# A nanobody against a Paenibacillus YunG family protein

A glutamate on a loop of the target, a YunG family protein from Paenibacillus, faced a lysine and an arginine of the starting nanobody. Beside it lay a nonpolar patch of leucine, valine, methionine and tryptophan. All structures and binding effects described here were computed, and none was measured.

Target sequence: MNTRSFTGTLYDHITAVLLESWSLQTSSKWKADNPALGQCGVTALVVQDHLGGDILKTMTERGWHYYNRINNDVYDFTATQFAGDIEYLHVLSSRADAFSDTNQEQYEALSCKMAELLNGQK

Starting nanobody: QVQLVESGGGLVQAGGSLRLSCAASGFTVSDKLMAWYRQAPGKEREWVAAIERGSGSTKYADSVKGRFTISRDNAKNTVYLQMNSLKPEDTAVYYCYVGSRSGYWGQGTQVTVSA

This is the structural model for those sequences.
């Protein structure tokens, strides 16, 4: 597994919230033993909503994989969906591009759950 | 030690063709995600094409689809960019890139397309 670009309290906090938020409502591929599966586009969008920054993409054998760059640091919150290491191009993407990997219902489901957990954990 | 050396750039008339080469050393090109980027004067570097490790599956930026082809020759440890139907807006320095957490760039090769 490749080392994440950012390791620390923010990464751990957001990862924990995402693990509680991912479900079959946010990806039809969700599994209890691989909750990040199929979540990369929707996660990149919702993370950008909360933390800003850019959406980046790279090529994998399953197609485009989306992730985040925040304050010049790269974060791949859904890297655990892959069995092995992946490699990163850091191609600049967009919300429209990332949205092609998800749909409105999935985006709203994750967005709502993330807001609930982040705001309710005061 | 990873090295990427691009060659094959030059001046060409619009509608013409060029083939860029990226000779790699320090790793095997078929084991890595390889890509071409370009940077035109006054613009940010942009992705052009990529070839996946193993399978050799390819993807292209919309601006070059149908005109450019990325390929590799594993015996020569070299990645190519065949550029056909060149336009003045293709004028840029072209960079070879190997995917990794930090990534590695070649020195670049200039392509100039005249009207």

Numbering is sequential along each chain. That glutamate, the target's Glu87, formed salt bridges with the binder's Lys32 and Arg53, while framework residue Trp47 rested on the target's Trp64 and Val91. Each candidate was made by editing the parent, the best design up to that point, and was compared with it.

## The surface around the target's Met59 and Leu89

Lysine in place of Ala50, with leucine in place of Gly99, yielded a binder predicted to grip the target far less firmly than the parent. Ala50 in CDR2 had grazed the target's Met59 and Leu89, and Gly99 in CDR3 its Glu87 and Tyr88. No reliable pose emerged, perhaps because these small residues occupied tight spaces.

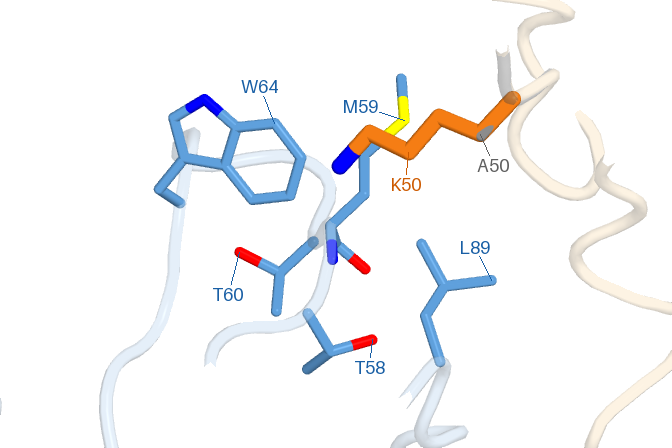
Lysine in place of Ala50, overlaid on the parent's pose near target Met59 and Leu89, with the old side chain gray, the new orange and target residues blue. These views use one predicted model apiece and draw its polar contacts as dashes; the description keeps to bonds found in a majority of the models.

With arginine in place of Leu33 and lysine in place of Arg101, the modelled grip loosened sharply. Leu33 in CDR1 had packed against the target's Met59, Glu87 and Leu89, its backbone hydrogen-bonding to Glu87, while Arg101 in CDR3 only brushed Thr3 and Arg4. The pose became uncertain; a long, charged side chain may have fitted Leu33's partly nonpolar niche poorly.

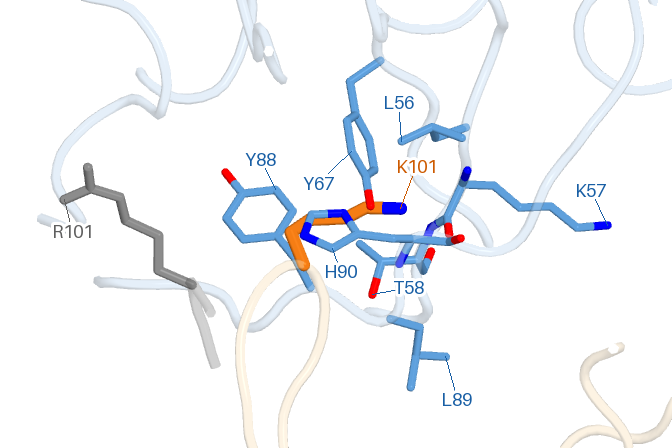
Lysine in place of Arg101, overlaid on the parent's pose near target Tyr67 and Tyr88.

With asparagine in place of Tyr97 and lysine in place of Arg101, predicted affinity stayed about level. Tyr97 in CDR3 had hydrogen-bonded to the target's Tyr88 backbone and leaned on Leu89. Asparagine made no lasting contact and the binder's Arg53 stopped packing on Glu87, but Lys101 settled against the target's Tyr88, possibly compensating. Its tolerance here cast suspicion on Arg33 in the previous candidate. The parent was kept.

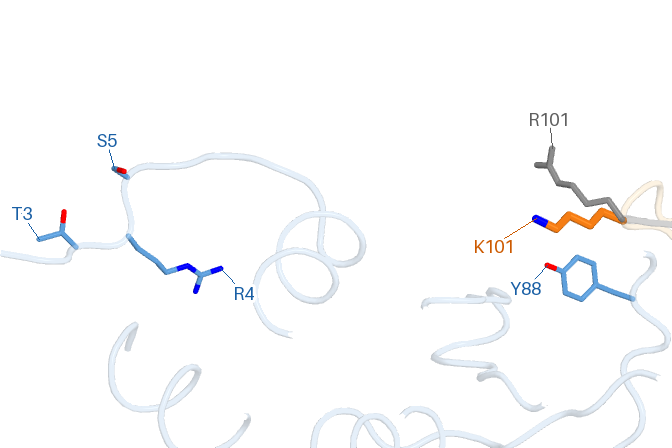
Lysine in place of Arg101, with target Thr3, Arg4 and Tyr88.

As a result of alanine in place of Lys32 and methionine in place of Leu33, computed affinity decreased. Methionine reproduced leucine's contacts, but alanine could not keep the salt bridge to the target's Glu87, and the binder's Arg53 lost its hydrogen bond to the Asp85 backbone. These polar losses were the likelier cause.

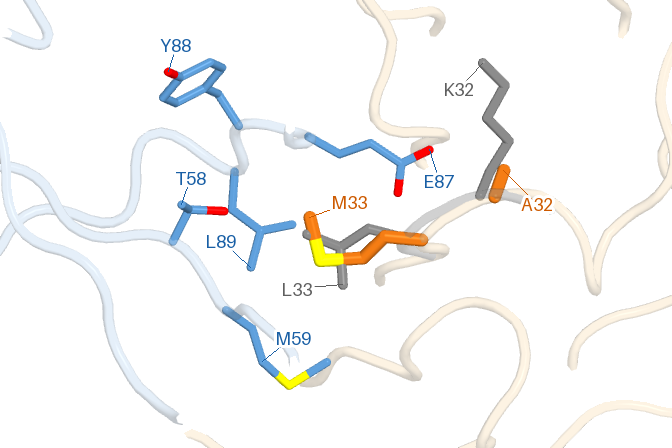
Alanine in place of Lys32 and methionine in place of Leu33, with target Met59, Glu87 and Leu89.

## CDR2 and the target's strands

For predicted binding, tryptophan in place of Lys59 with histidine in place of Gly99 was highly detrimental. The binder's Lys59 had lain against the target's Met59 and Trp64, as lysine's flexible hydrocarbon stem allows. No dependable pose remained, and either new ring could have crowded the interface.

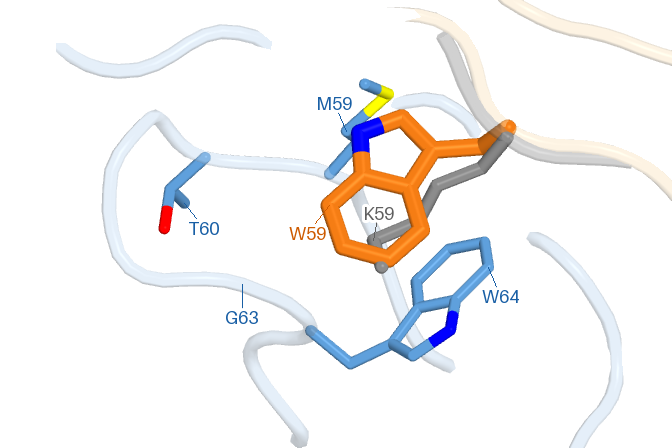
Tryptophan in place of Lys59, overlaid on the parent's pose near target Met59 and Trp64.

Against the parent, lysine in place of Asp31 with asparagine in place of the binder's Thr58 was predicted to be roughly equivalent. Position 31 only skimmed the target's Glu87 with either charge, which suggested it was peripheral. Asn58 gave up a faint touch on the target's Met59, and the binder's Arg53 lost its bond to Asp85. Neither edit was retained.

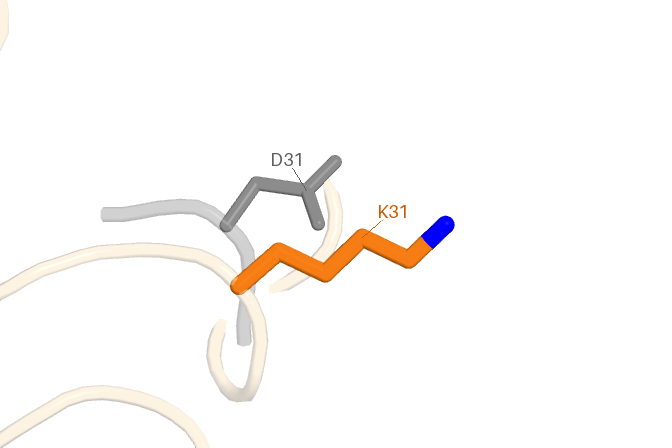
Lysine in place of Asp31, with no target residue near enough to draw.

Methionine in place of Leu33, with isoleucine in place of Ala50, gave a binder expected to hold the target much less firmly. It had no trustworthy pose. Because Met33 had earlier preserved leucine's contacts, the likelier culprit was branched isoleucine, wedged against the target's Met59 and Leu89.

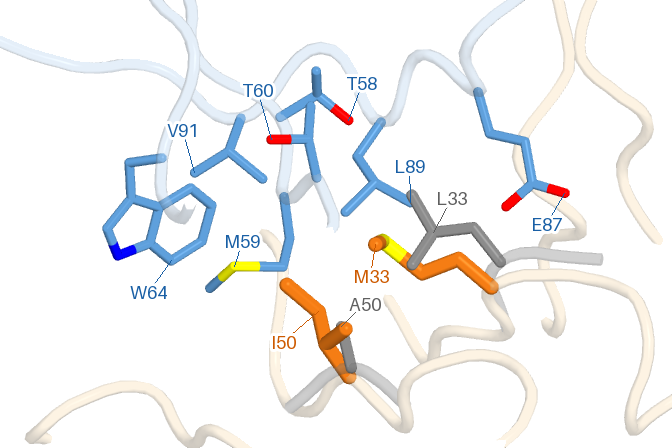
Methionine in place of Leu33 and isoleucine in place of Ala50, with target Met59, Glu87 and Leu89.

With phenylalanine in place of Lys59 and tyrosine in place of Arg101, the predicted grip loosened. Lysine had packed on the target's Met59 and Trp64, and arginine had scarcely reached Thr3 and Arg4. An aromatic ring might seem suited to Trp64, but the pose was too uncertain to show what either new residue did.

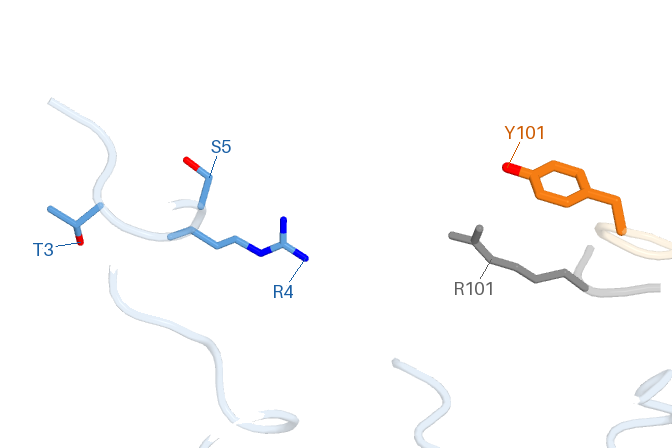
Tyrosine in place of Arg101, with target Thr3, Arg4 and Ser5.

With serine in place of Ala35 and proline in place of Glu52, computed affinity sank far below the parent's. Ala35 in CDR1 had lightly touched the target's Leu89, and Glu52 in CDR2 had rested on Thr60. No convincing pose formed. A hydroxyl beside leucine or a proline constraining CDR2 could each have been responsible.

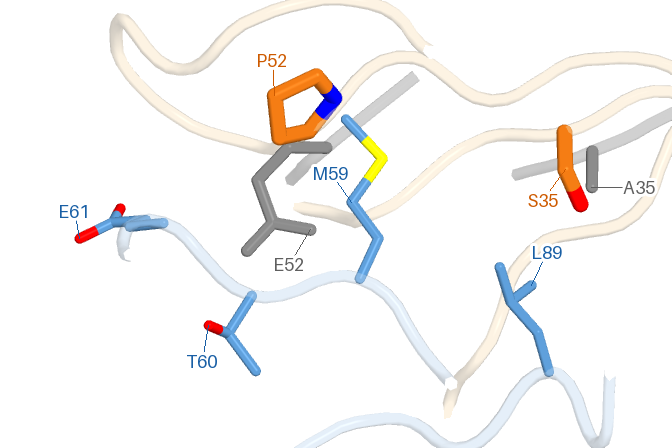
Serine in place of Ala35 and proline in place of Glu52, with target Thr60 and Leu89.

## Along the target's Glu87 loop

Alanine in place of Tyr97 and leucine in place of Gly99 caused a steep decrease in predicted affinity. The pose along the target's Tyr88 and Leu89 was no longer well defined. Since an earlier candidate had tolerated losing Tyr97, bulk at position 99 seemed the more probable problem.

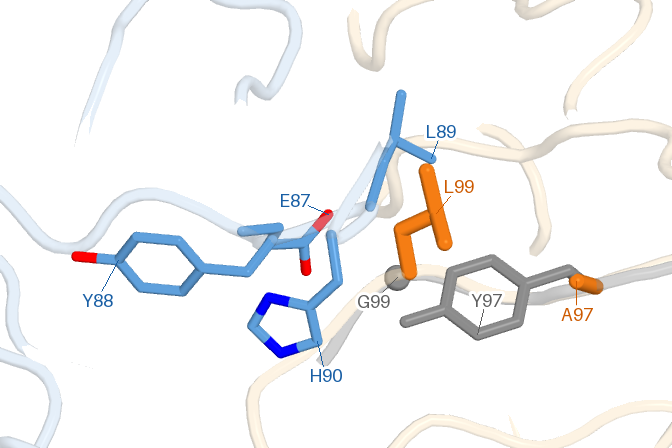
Alanine in place of Tyr97 and leucine in place of Gly99, overlaid on the parent's pose near target Tyr88 and Leu89.

Isoleucine in place of Leu33 with tyrosine in place of Ala35 was very detrimental to modelled binding. Both original residues had met the target's Leu89, and the candidate found no secure pose. Tyrosine may have overfilled alanine's space, although isoleucine's different branching could also have mattered.

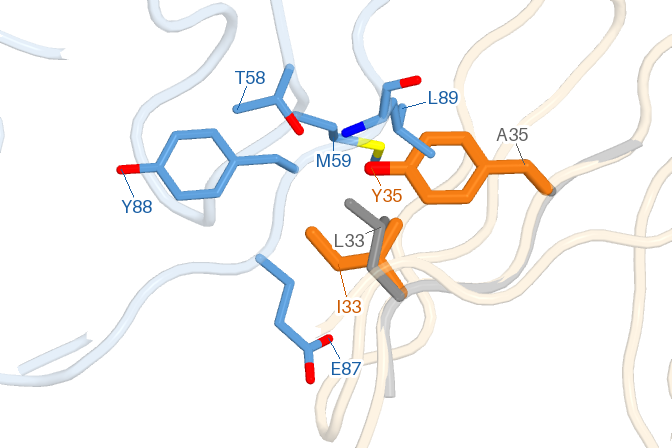
Isoleucine in place of Leu33 and tyrosine in place of Ala35, overlaid on the parent's pose near target Met59 and Leu89.

Proline in place of Ala50 with aspartate in place of Tyr97 was predicted to bind far more weakly than the parent. Its placement was unresolved. Proline removes a backbone hydrogen-bond donor, and aspartate would put charge where a ring had covered the target's Leu89; either might have hurt.

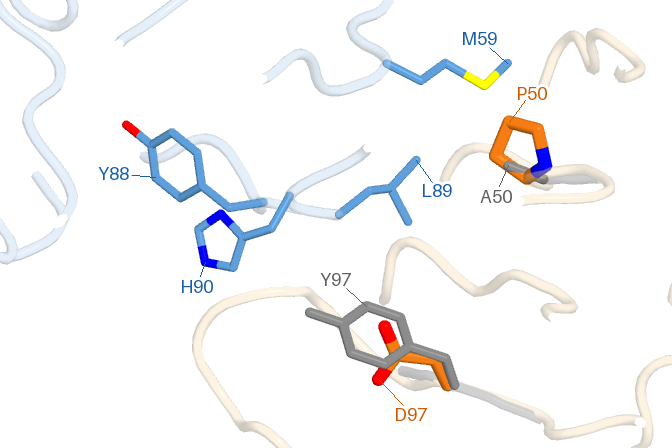
Proline in place of Ala50 and aspartate in place of Tyr97, overlaid on the parent's pose near target Met59 and Leu89.

Arginine in place of Leu33, with asparagine in place of Lys59, produced a binder with a much looser predicted hold. Both original side chains had packed on the target's Met59, and no credible pose survived. Arg33 again looked unsuitable, though the shorter Asn59 may also have lost reach to the target's Trp64.

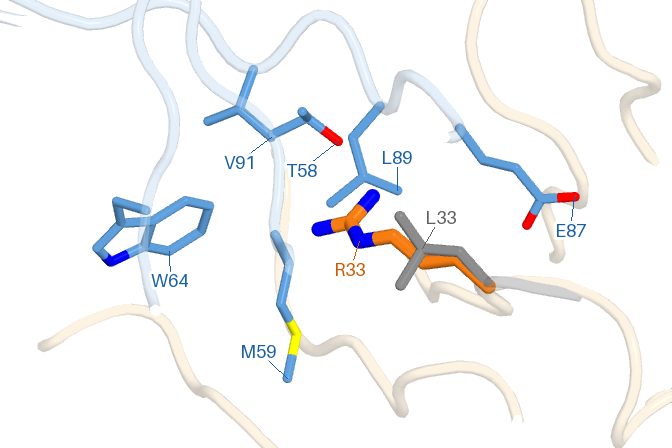
Arginine in place of Leu33, overlaid on the parent's pose near target Met59, Glu87 and Leu89.

With tyrosine in place of Leu33 and asparagine in place of Glu52, the computed grip slackened greatly. The candidate could not be placed with confidence. Tyrosine may have been too large for the space among the target's Met59, Glu87 and Leu89, but its effect was inseparable from changing the contact with Thr60.

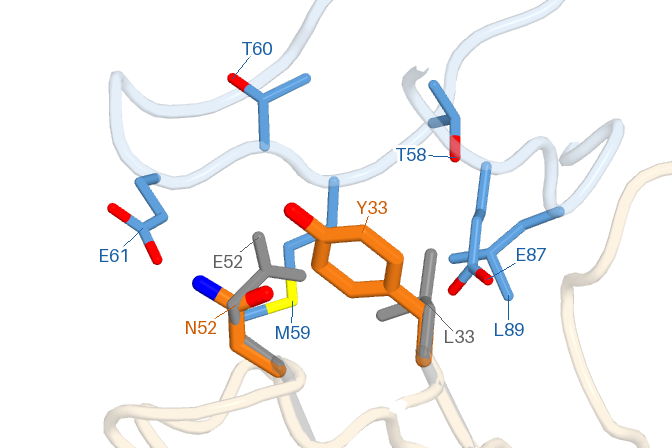
Tyrosine in place of Leu33 and asparagine in place of Glu52, overlaid on the parent's pose near target Met59, Thr60 and Glu87.

With leucine in place of Asp31 and serine in place of Gly99, expected affinity stayed near the parent's. Serine packed on the target's Glu87 and hydrogen-bonded to the Tyr88 backbone, so a small side chain apparently fitted. Leu31 made no persistent contact, and the binder's Arg53 lost its packing on Glu87. The starting design remained the parent.

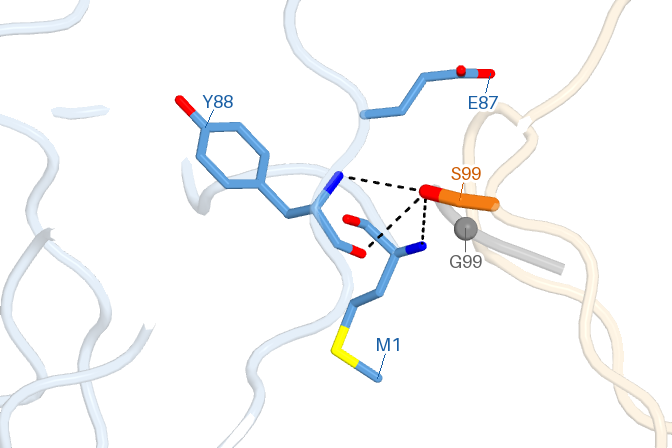
Serine in place of Gly99, with target Glu87 and Tyr88.

## Between the target's Glu87 and Glu61

As a result of asparagine in place of Leu33 and lysine in place of Arg53, predicted affinity increased. Asn33 still packed on the target's Glu87 and Leu89 and hydrogen-bonded to the backbones of Met59 and Glu87. Its compact amide seemed to satisfy polar groups that leucine's side chain could not. Lys53 kept arginine's packing on Glu87 but not its salt bridge or its bond to Asp85. The binder's Tyr37 gained a hydrogen bond to the target's His90 backbone, while Tyr97 lost its bond to Tyr88. Neither edit was tested alone, and both passed into the new parent.

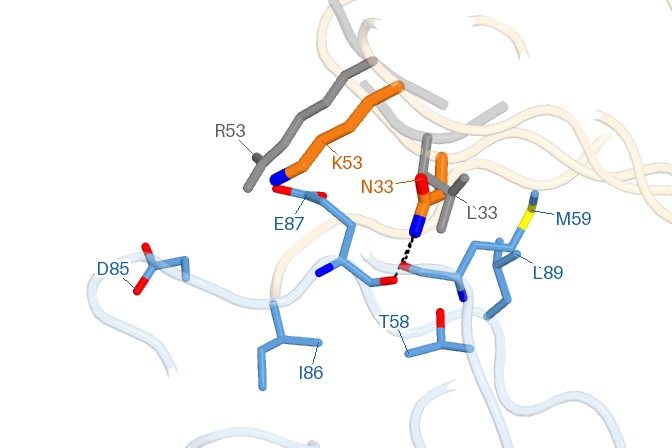
Asparagine in place of Leu33 and lysine in place of Arg53, with target Met59, Asp85, Glu87 and Leu89.

Phenylalanine in place of Glu52 with proline in place of Ser102 was beneficial for predicted binding. In this parent, Glu52 had packed on the target's Met59 and hydrogen-bonded to the Glu61 backbone. Phenylalanine traded that bond for packing across Met59, Thr60 and Glu61, and removed a negative charge near an acidic residue. Position 102 in CDR3 had no steady contact before or after, though proline may have stiffened the loop. Both edits were carried forward.

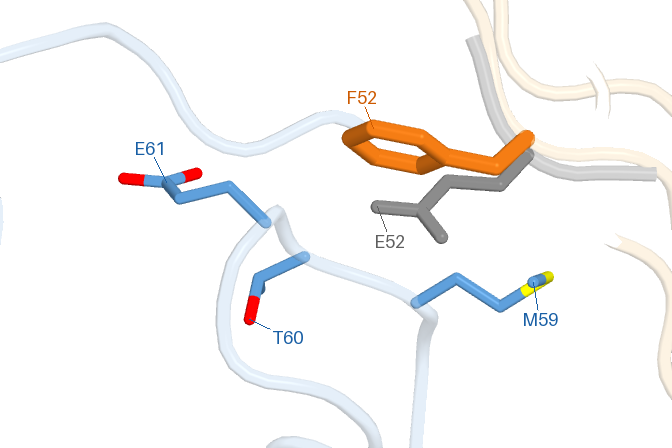
Phenylalanine in place of Glu52, with target Met59, Thr60 and Glu61.

Against this parent, leucine in place of Ala50 with arginine in place of Phe52 was computed to be far weaker. No clear pose was found. The edits removed the ring covering the target's Met59 to Glu61 and enlarged position 50 beside Leu89, and either could explain the loss.

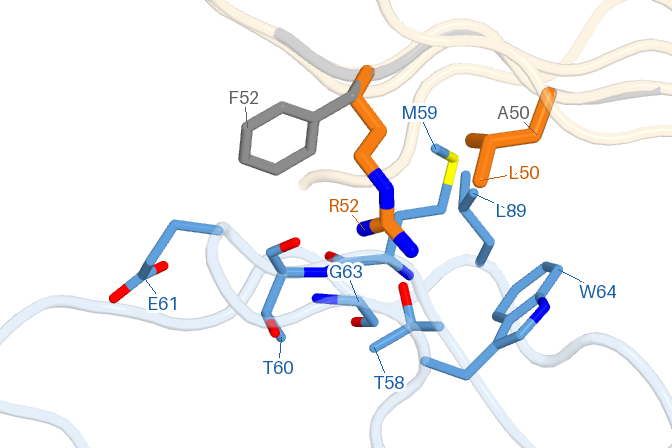
Leucine in place of Ala50 and arginine in place of Phe52, overlaid on the parent's pose near target Met59, Glu61 and Leu89.

## What the target asked of a binder

The best design carried Asn33, Phe52, Lys53 and Pro102. It was predicted to bind far better than the starting nanobody, with moderate confidence in its interface.

Final sequence: QVQLVESGGGLVQAGGSLRLSCAASGFTVSDKNMAWYRQAPGKEREWVAAIFKGSGSTKYADSVKGRFTISRDNAKNTVYLQMNSLKPEDTAVYYCYVGSRPGYWGQGTQVTVSA

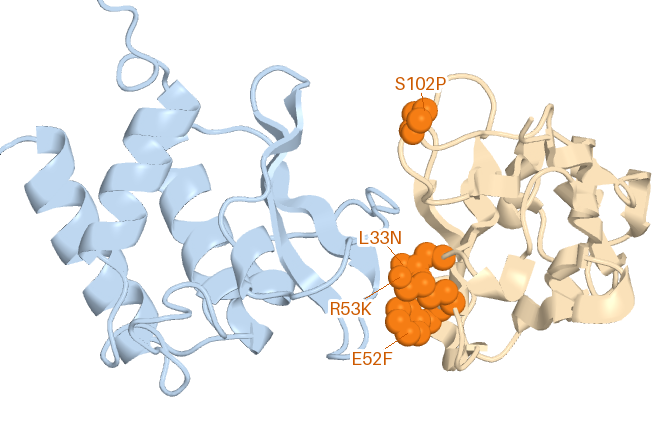
The final complex, with the target pale blue, the binder pale orange and side chains differing from the start as orange spheres.

The predictions favored positive charges at binder positions 32 and 53, both salt-bridged to the target's Glu87 in the final model. They favored a compact amide at 33, reaching the backbones of Met59 and Glu87, and an aromatic ring at 52 across Met59 to Glu61. The binder's Trp47 and Lys59 covered the target's Trp64, and Tyr37 hydrogen-bonded to the backbones of Leu89 and His90. Binder positions 31, 58, 97 and 101 tolerated some change.

The predictions also favored keeping alanine at 35 and 50, and glycine or serine at 99 beside the target's Tyr88 backbone. They argued against bulk at those positions, arginine or tyrosine at 33, and replacing Lys59. Every edit came paired with another, so each single-position preference remained an inference.